# Fitting a small helical binder to a TfoX domain

How do you cover exposed, oily side chains when they sit among charged ones that prefer water? That is the problem posed by this site on a TfoX N-terminal domain-containing protein from Saprospirales, where phenylalanines and methionines share strands and loops with lysines.

The target sequence: MAFSPDYLEFVLEQLEGFGPITHKKMFGGVGFYKDGLMFGGLMNGILHFKVDDQTRPEFIRRGMEPFAHGKTPKKLPTYYQVPVEIIEDRDELTAWAEKAYAAALTGKKK

The starting binder, 91 residues long: MEEVKRELKEAIKYYAWYMYFGVPSPASEVVKVQAKELLKKKVSLEELKRLLKEAKEEAVKEYEADEEDVELIDEFIEELIKEYEKVLKNQ

Structure prediction before any mutation:
């Protein structure tokens, strides 16, 4: 099992300030969506948020691991682990989620 | 061959998640990189098919895969076999 149901419940509680979201189980993980657009997920039991070129540096500066298959290093990662201190602070998590959703909107392909 | 099977299970996981992210280009790269690794390790097509069957069974159990997950696993398997056939033909 790649995620804890109790941890999922906690993350959903911490995201309540971000507004209405949905989630969907996906191969031992969970995808998080707002307005039908994926902005984050639980992968390998860890919360990840979508990033863009403006937000990625803060994740890197905090030493967060990207979501990337180690044998496919060609492109800049678009999902990074969210720091625990952010997850535990609802106001901060809301701010970071808003940026993740914005990144998802700009990364949307037509 | 246990190392290869472990690598196949990892590739299945990342392929499926990239597809769930809606980013098929990185998913396609997982397939291509895995095919090159199999060639380096001189895995026969017959061995690959057997290892993929085992890897799928183990992944389904380990991650409690649902129907949609299994569809993505099967897609990965089909794409990898196709890619590996191509790589073997071109060597």
């Amino acid at each position: 099992m790649a995620f804890s149901p109790d941890y999922l419940e906690f993350v959903l509680e911490q995201l309540e300030g971000f507004g209405p979201i949905t989630h969907k189980k996906m191969f031992g993980g969970v995808g998080f969506y707002k307005d039908g657009l994926m902005f984050g997920g639980l992968m390998n039991g860890i919360l990840h948020f979508k990033v863009d070129d403006q937000t990625r540096p803060e994740f890197i500066r905090r030493g967060m691991e990207p979501f990337a298959h180690g044998k496919t290093p060609k492109k800049l990662p678009t999902y990074y682990q969210v720091p625990v201190e952010i997850i535990e602070d609802r106001d901060e998590l809301t701010a970071w989620a808003e940026k993740a959703y914005a990144a998802a909107l700009t990364g949307k392909k037509k | 061959m246990e190392e290869v099977k472990r690598e196949l299970k990892e590739a299945i996981k990342y392929y499926a998640w990239y597809m769930y992210f809606g980013v098929p280009s990185p998913a396609s790269e997982v397939v291509k990189v895995q095919a090159k690794e199999l060639l380096k390790k001189k895995v026969s097509l017959e061995e690959l098919k057997r290892l993929l069957k085992e890897a799928k069974e183990e992944a389904v159990k380990e991650y409690e895969a649902d129907e949609e997950d299994v569809e993505l696993i099967d897609e990965f398997i089909e794409e990898l076999i196709k890619e590996y056939e191509k790589v073997l033909k071109n060597q």

All structures and effects on binding here are computed, and none has been tested experimentally. Each round alters the best design so far, called the reference.

## Along the first helix

What is the net effect of Y14F and Y18L together? A predicted loss in binding. F14 still lies against target F67, A68 and H69, but L18 cannot make tyrosine's hydrogen bond to the target H69 backbone. That bond may matter, though this round cannot separate the two changes.

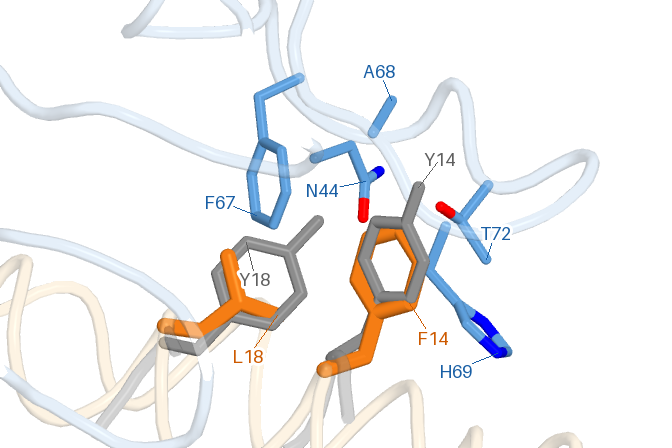
Y14F and Y18L near target F67, A68 and H69, with old side chains gray, new ones orange and target residues blue. Here and below, any dashes link polar atoms that lie close in one sampled model; only those that persist from model to model count as bonds in the text.

Which direction does binding move with Y20F and E62T? Downward, in the model. F20 still meets target M26, while position 62 gives up a faint contact with target M1. Binder W17 also loses its hydrogen bond to the target M26 backbone, so the cost may be indirect.

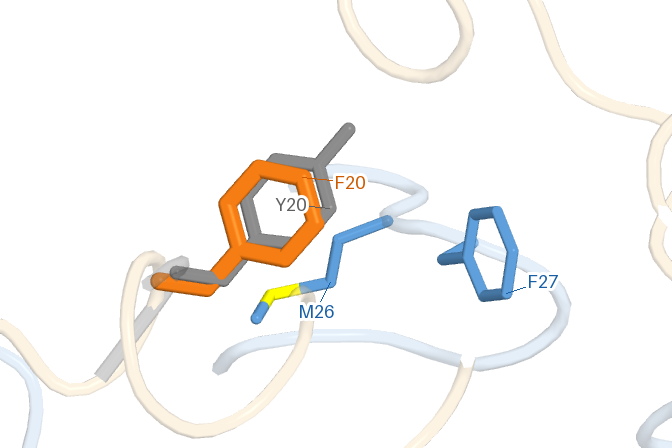
Y20F beside target M26 and F27.

## Around target F27

What verdict does I73D earn? Strongly unfavorable: predicted binding falls sharply. I73, in the fourth helix, rests against target F27, and the variant cannot be placed reliably on the target. Burying a charge beside that ring is probably costly.

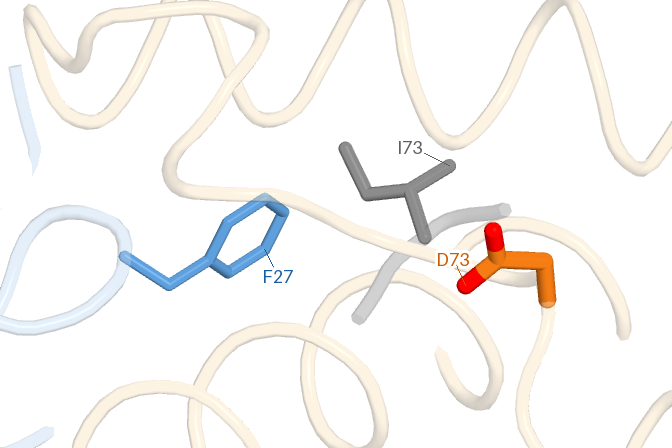
I73D beside target F27, with the variant overlaid on the reference's pose.

Is A16G neutral? No, it is predicted to help, and it becomes the reference. Without its methyl group, this first-helix position only grazes target F27, while binder Y20 gains contact with target K24 and F27, and binder W17 with target M26. The extra room may let the surfaces settle together, outweighing a salt bridge and hydrogen bond lost from the fourth helix.

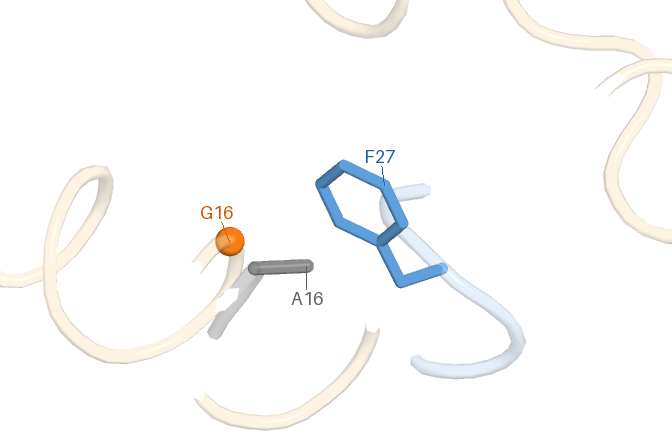
A16G next to target F27.

## Where the first helix turns into the second

Does binding survive F21M and S25R intact? Yes, and it is predicted to improve, so both carry forward. M21 touches the same target residues as the ring it replaces (M38, M43, F67 and Y79), perhaps fitting better because it is flexible. S25 only brushed target K75, and R25 finds no steady partner.

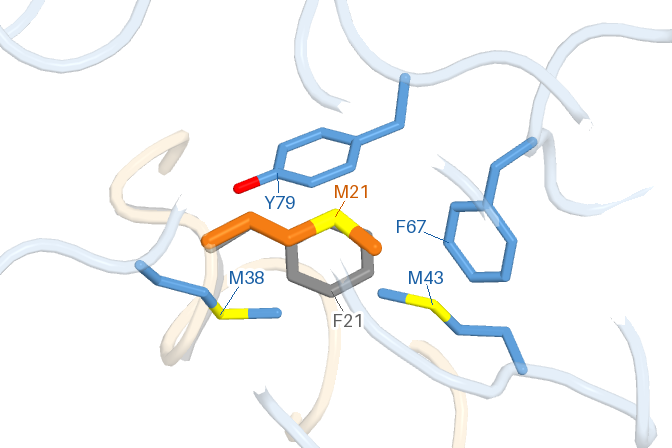
F21M among target M38, M43, F67 and Y79.

What is the net effect of reverting with R25S? Essentially none is predicted, and the reference keeps R25. Neither side chain holds the target steadily, which points to F21M as the source of the previous gain.

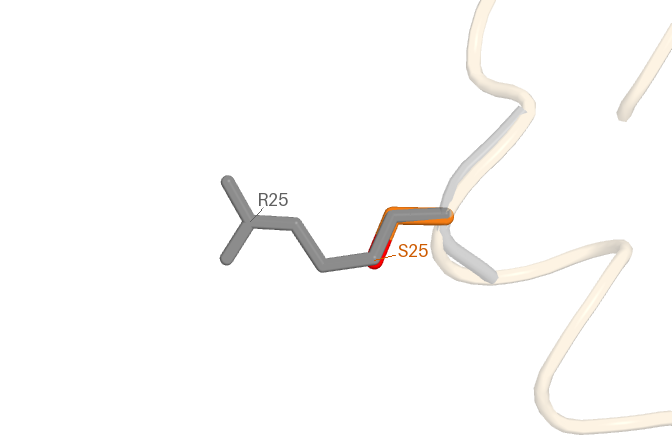
R25S, with no target residue close enough to draw.

Which way does binding move with M21Q, V23E and P26L? Upward, by prediction, giving a new reference. Q21 keeps target M43 and Y79 but lets go of M38 and F67. In the binder's loop, V23 hardly reached target T78, whereas E23 hydrogen-bonds to it and forms a salt bridge with target K50. L26 adds contact with target K75. The charge pairing is an appealing explanation, but no single change can claim the gain.

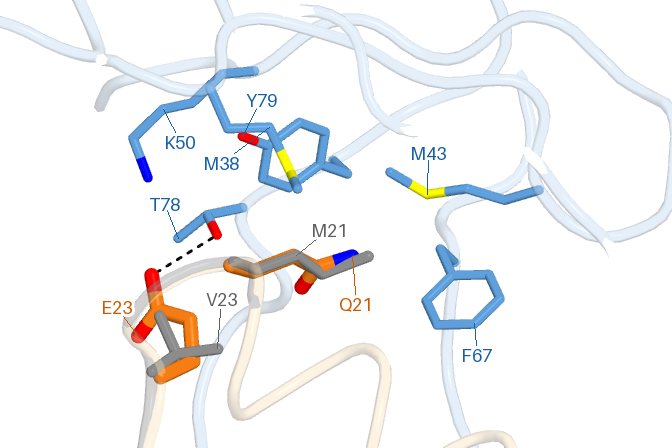
M21Q and V23E near target M43, K50, T78 and Y79.

## The lysine-rich edges

What is the verdict on I12V, E29R and D69Q? Neutral: modeled binding is flat, and the reference stays. The shorter V12 draws back from target F27, and R29 loses a hydrogen bond to the target K74 backbone. Q69 trades a salt bridge with target K24 for a hydrogen bond to the target K25 backbone. Gains and losses may cancel.

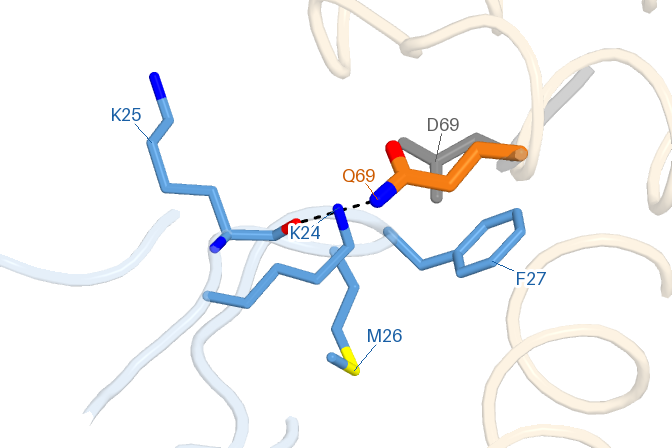
D69Q beside target K24, K25, M26 and F27.

## Facing the target's long loop

Is Y18L neutral on its own? No, it is predicted to be detrimental. Y18 lies against target F67 and H69 and hydrogen-bonds to the latter's backbone, while leucine makes no lasting contact. It probably lacks the reach as well as the hydroxyl.

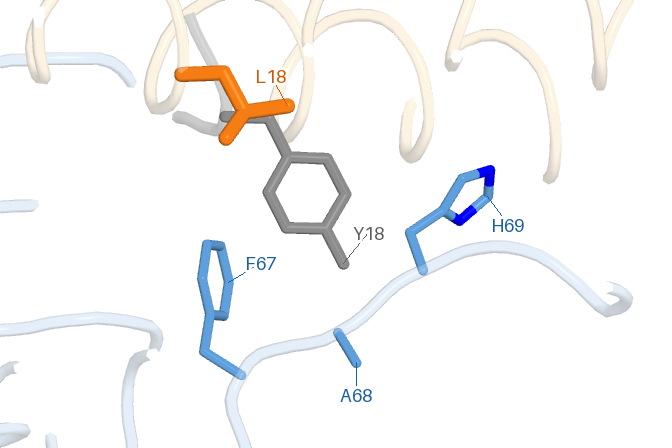
Y18L near target F67, A68 and H69.

Does binding come through Y14R intact? No, it weakens greatly in the model. Y14 hydrogen-bonds to target N44 and covers target F67, A68 and H69. Arginine keeps H69 and bonds to the A68 backbone, but loses N44 and F67. A flexible, charged chain seems a poor substitute for the broad ring.

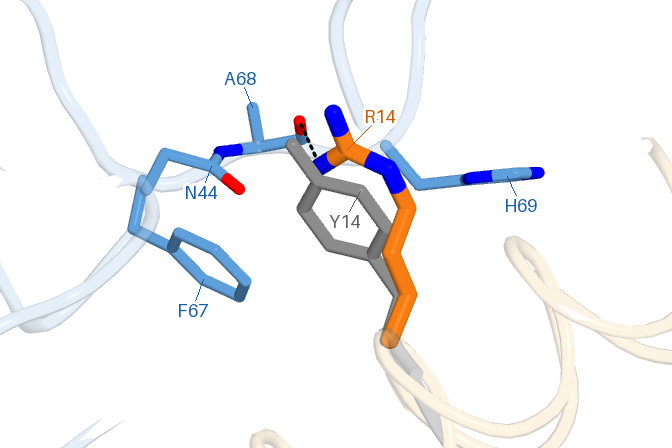
Y14R among target N44, F67, A68 and H69.

What is the net effect of I12L, E23Y and L26E? A loss in predicted binding. L12 still touches target F27, and position 26 shifts from target K75 to K74. Y23 hydrogen-bonds to target K50 and T78 but cannot form the salt bridge, one plausible contributor to the decline.

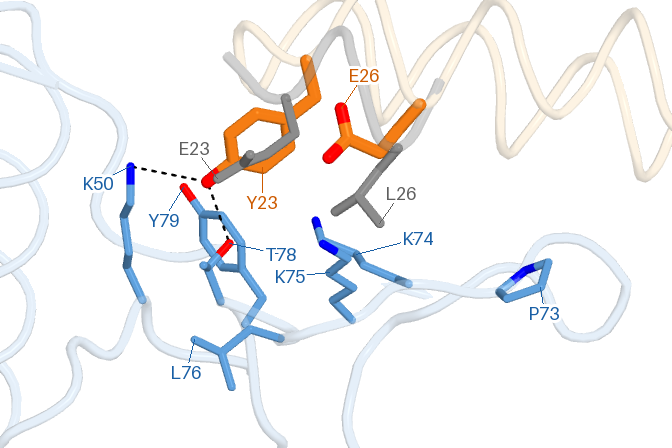
E23Y and L26E near target K50, K74, K75 and T78.

## The binder's periphery

Where does binding go with E47Q and D74N? Nowhere: the prediction stays about level, and neither is kept. These positions, in the third and fourth helices, have no steady target contact with or without their charges.

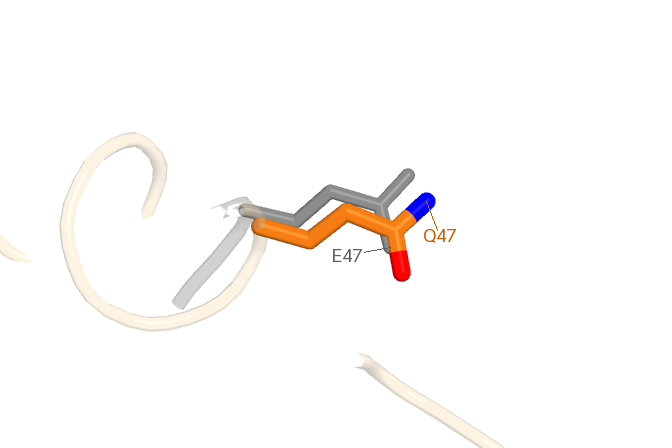
E47Q, with no target residue near enough to show.

What verdict does R25A get? Neutral for predicted binding, so R25 stays. In this reference the arginine leans on target K75, which alanine scarcely reaches. Losing that contact may be offset by relieving repulsion between two positive charges.

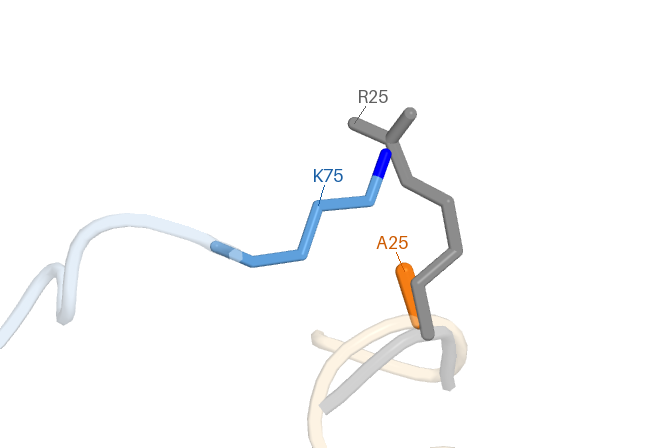
R25A beside target K75.

## The binder's tyrosines and their neighbors

Are Y14H and Y63L neutral together? No, they are expected to weaken binding. H14 keeps target F67 and H69 but exchanges the hydrogen bond to target N44 for one to the A68 backbone. L63, in the third helix, still meets target F27 and G28. Either smaller side chain could be responsible.

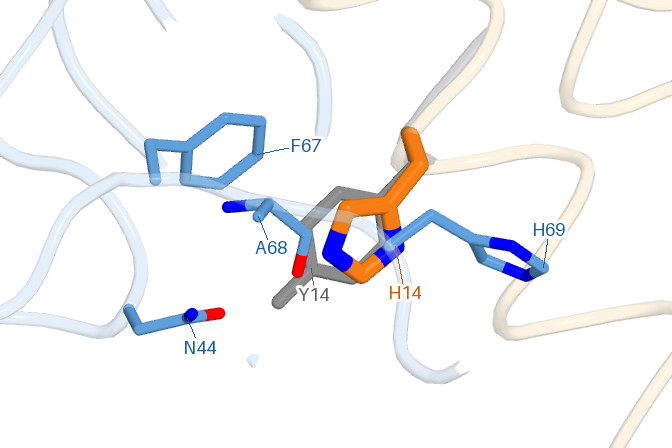
Y14H among target N44, F67, A68 and H69.

Does binding survive Y14T and E29Q intact? No, it is predicted to fall steeply. T14 touches target F67 and H69 but loses N44 and A68, while Q29 loses the bond to the target K74 backbone. Although the changes are not separated, the result fits a preference for tyrosine at 14.

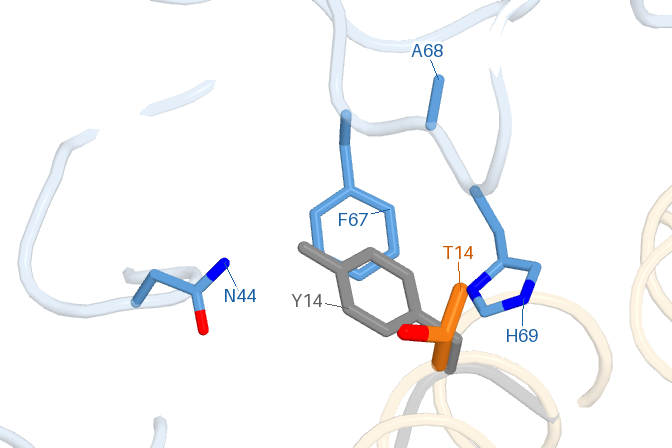
Y14T near target N44, F67, A68 and H69.

What is the net effect of Y18V? A computed loss in binding. Like leucine, valine gives up target F67 and H69, including the backbone hydrogen bond. Being hydrophobic is apparently not enough here.

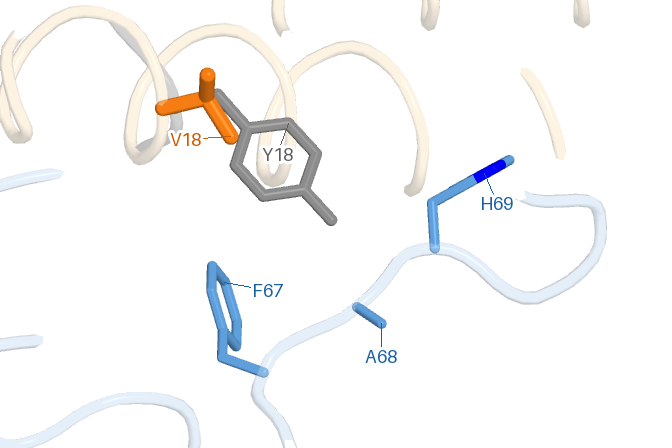
Y18V near target F67, A68 and H69.

Which direction does binding take with K13N, V33D and D69Y? Sharply downward, in the prediction. N13 loses lysine's hydrogen bond to target N44, and D33 loses a glancing contact with target H69. Y69 gains a bond to the target F27 backbone but forfeits the salt bridge with target K24. Any of the three could contribute.

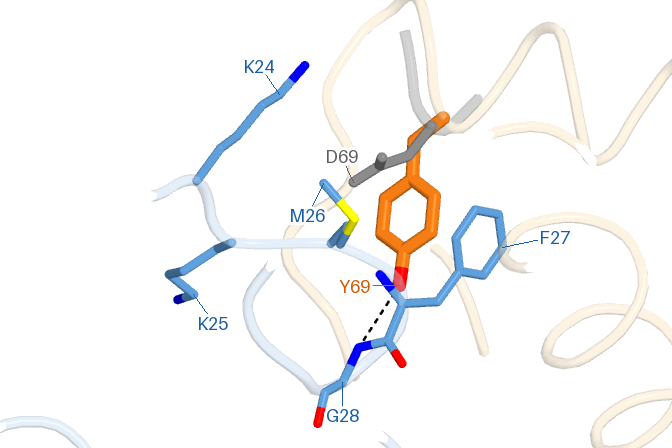
D69Y beside target K24, M26 and F27.

## What this target wants

The best design comes from the M21Q, V23E and P26L round and is predicted to bind far better than the start. Altogether it carries A16G, F21Q, V23E, S25R and P26L.

Its sequence: MEEVKRELKEAIKYYGWYMYQGEPRLASEVVKVQAKELLKKKVSLEELKRLLKEAKEEAVKEYEADEEDVELIDEFIEELIKEYEKVLKNQ

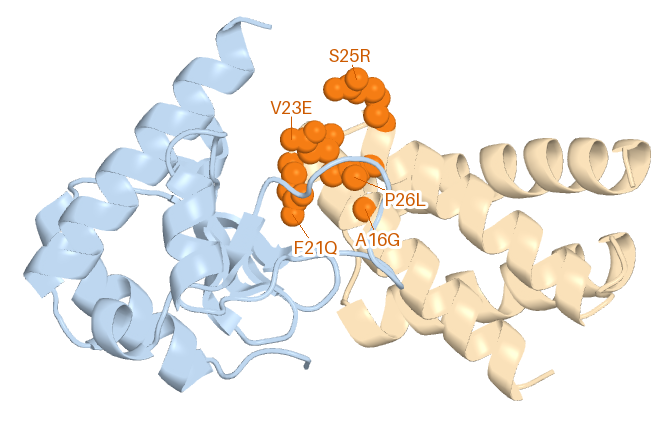
The whole complex, with the target pale blue, the binder pale orange and side chains that differ from the start as orange spheres.

The predictions favor an aromatic face on the binder's first helix. Tyrosines at 14 and 18 combine ring packing with hydrogen bonds, and every variant replacing either fares worse. W17, never itself changed, spans target M26, M43 and F67, while Y20 covers target M26 and F27.

Around target F27, they favor room at binder position 16 and a hydrophobic surround from I12, Y63, L72 and I73. Position 21 needs no ring: methionine appears to help, and glutamine is accepted alongside E23 and L26. At the edges, the best model pairs binder E23 with target K50, and binder D66 and D69 with target K24, although D69 can be replaced in one combination without cost. Position 25 is tolerant.

The changes to avoid, by these predictions, are trading those tyrosines for shorter side chains and, above all, putting a charge at 14 or 73.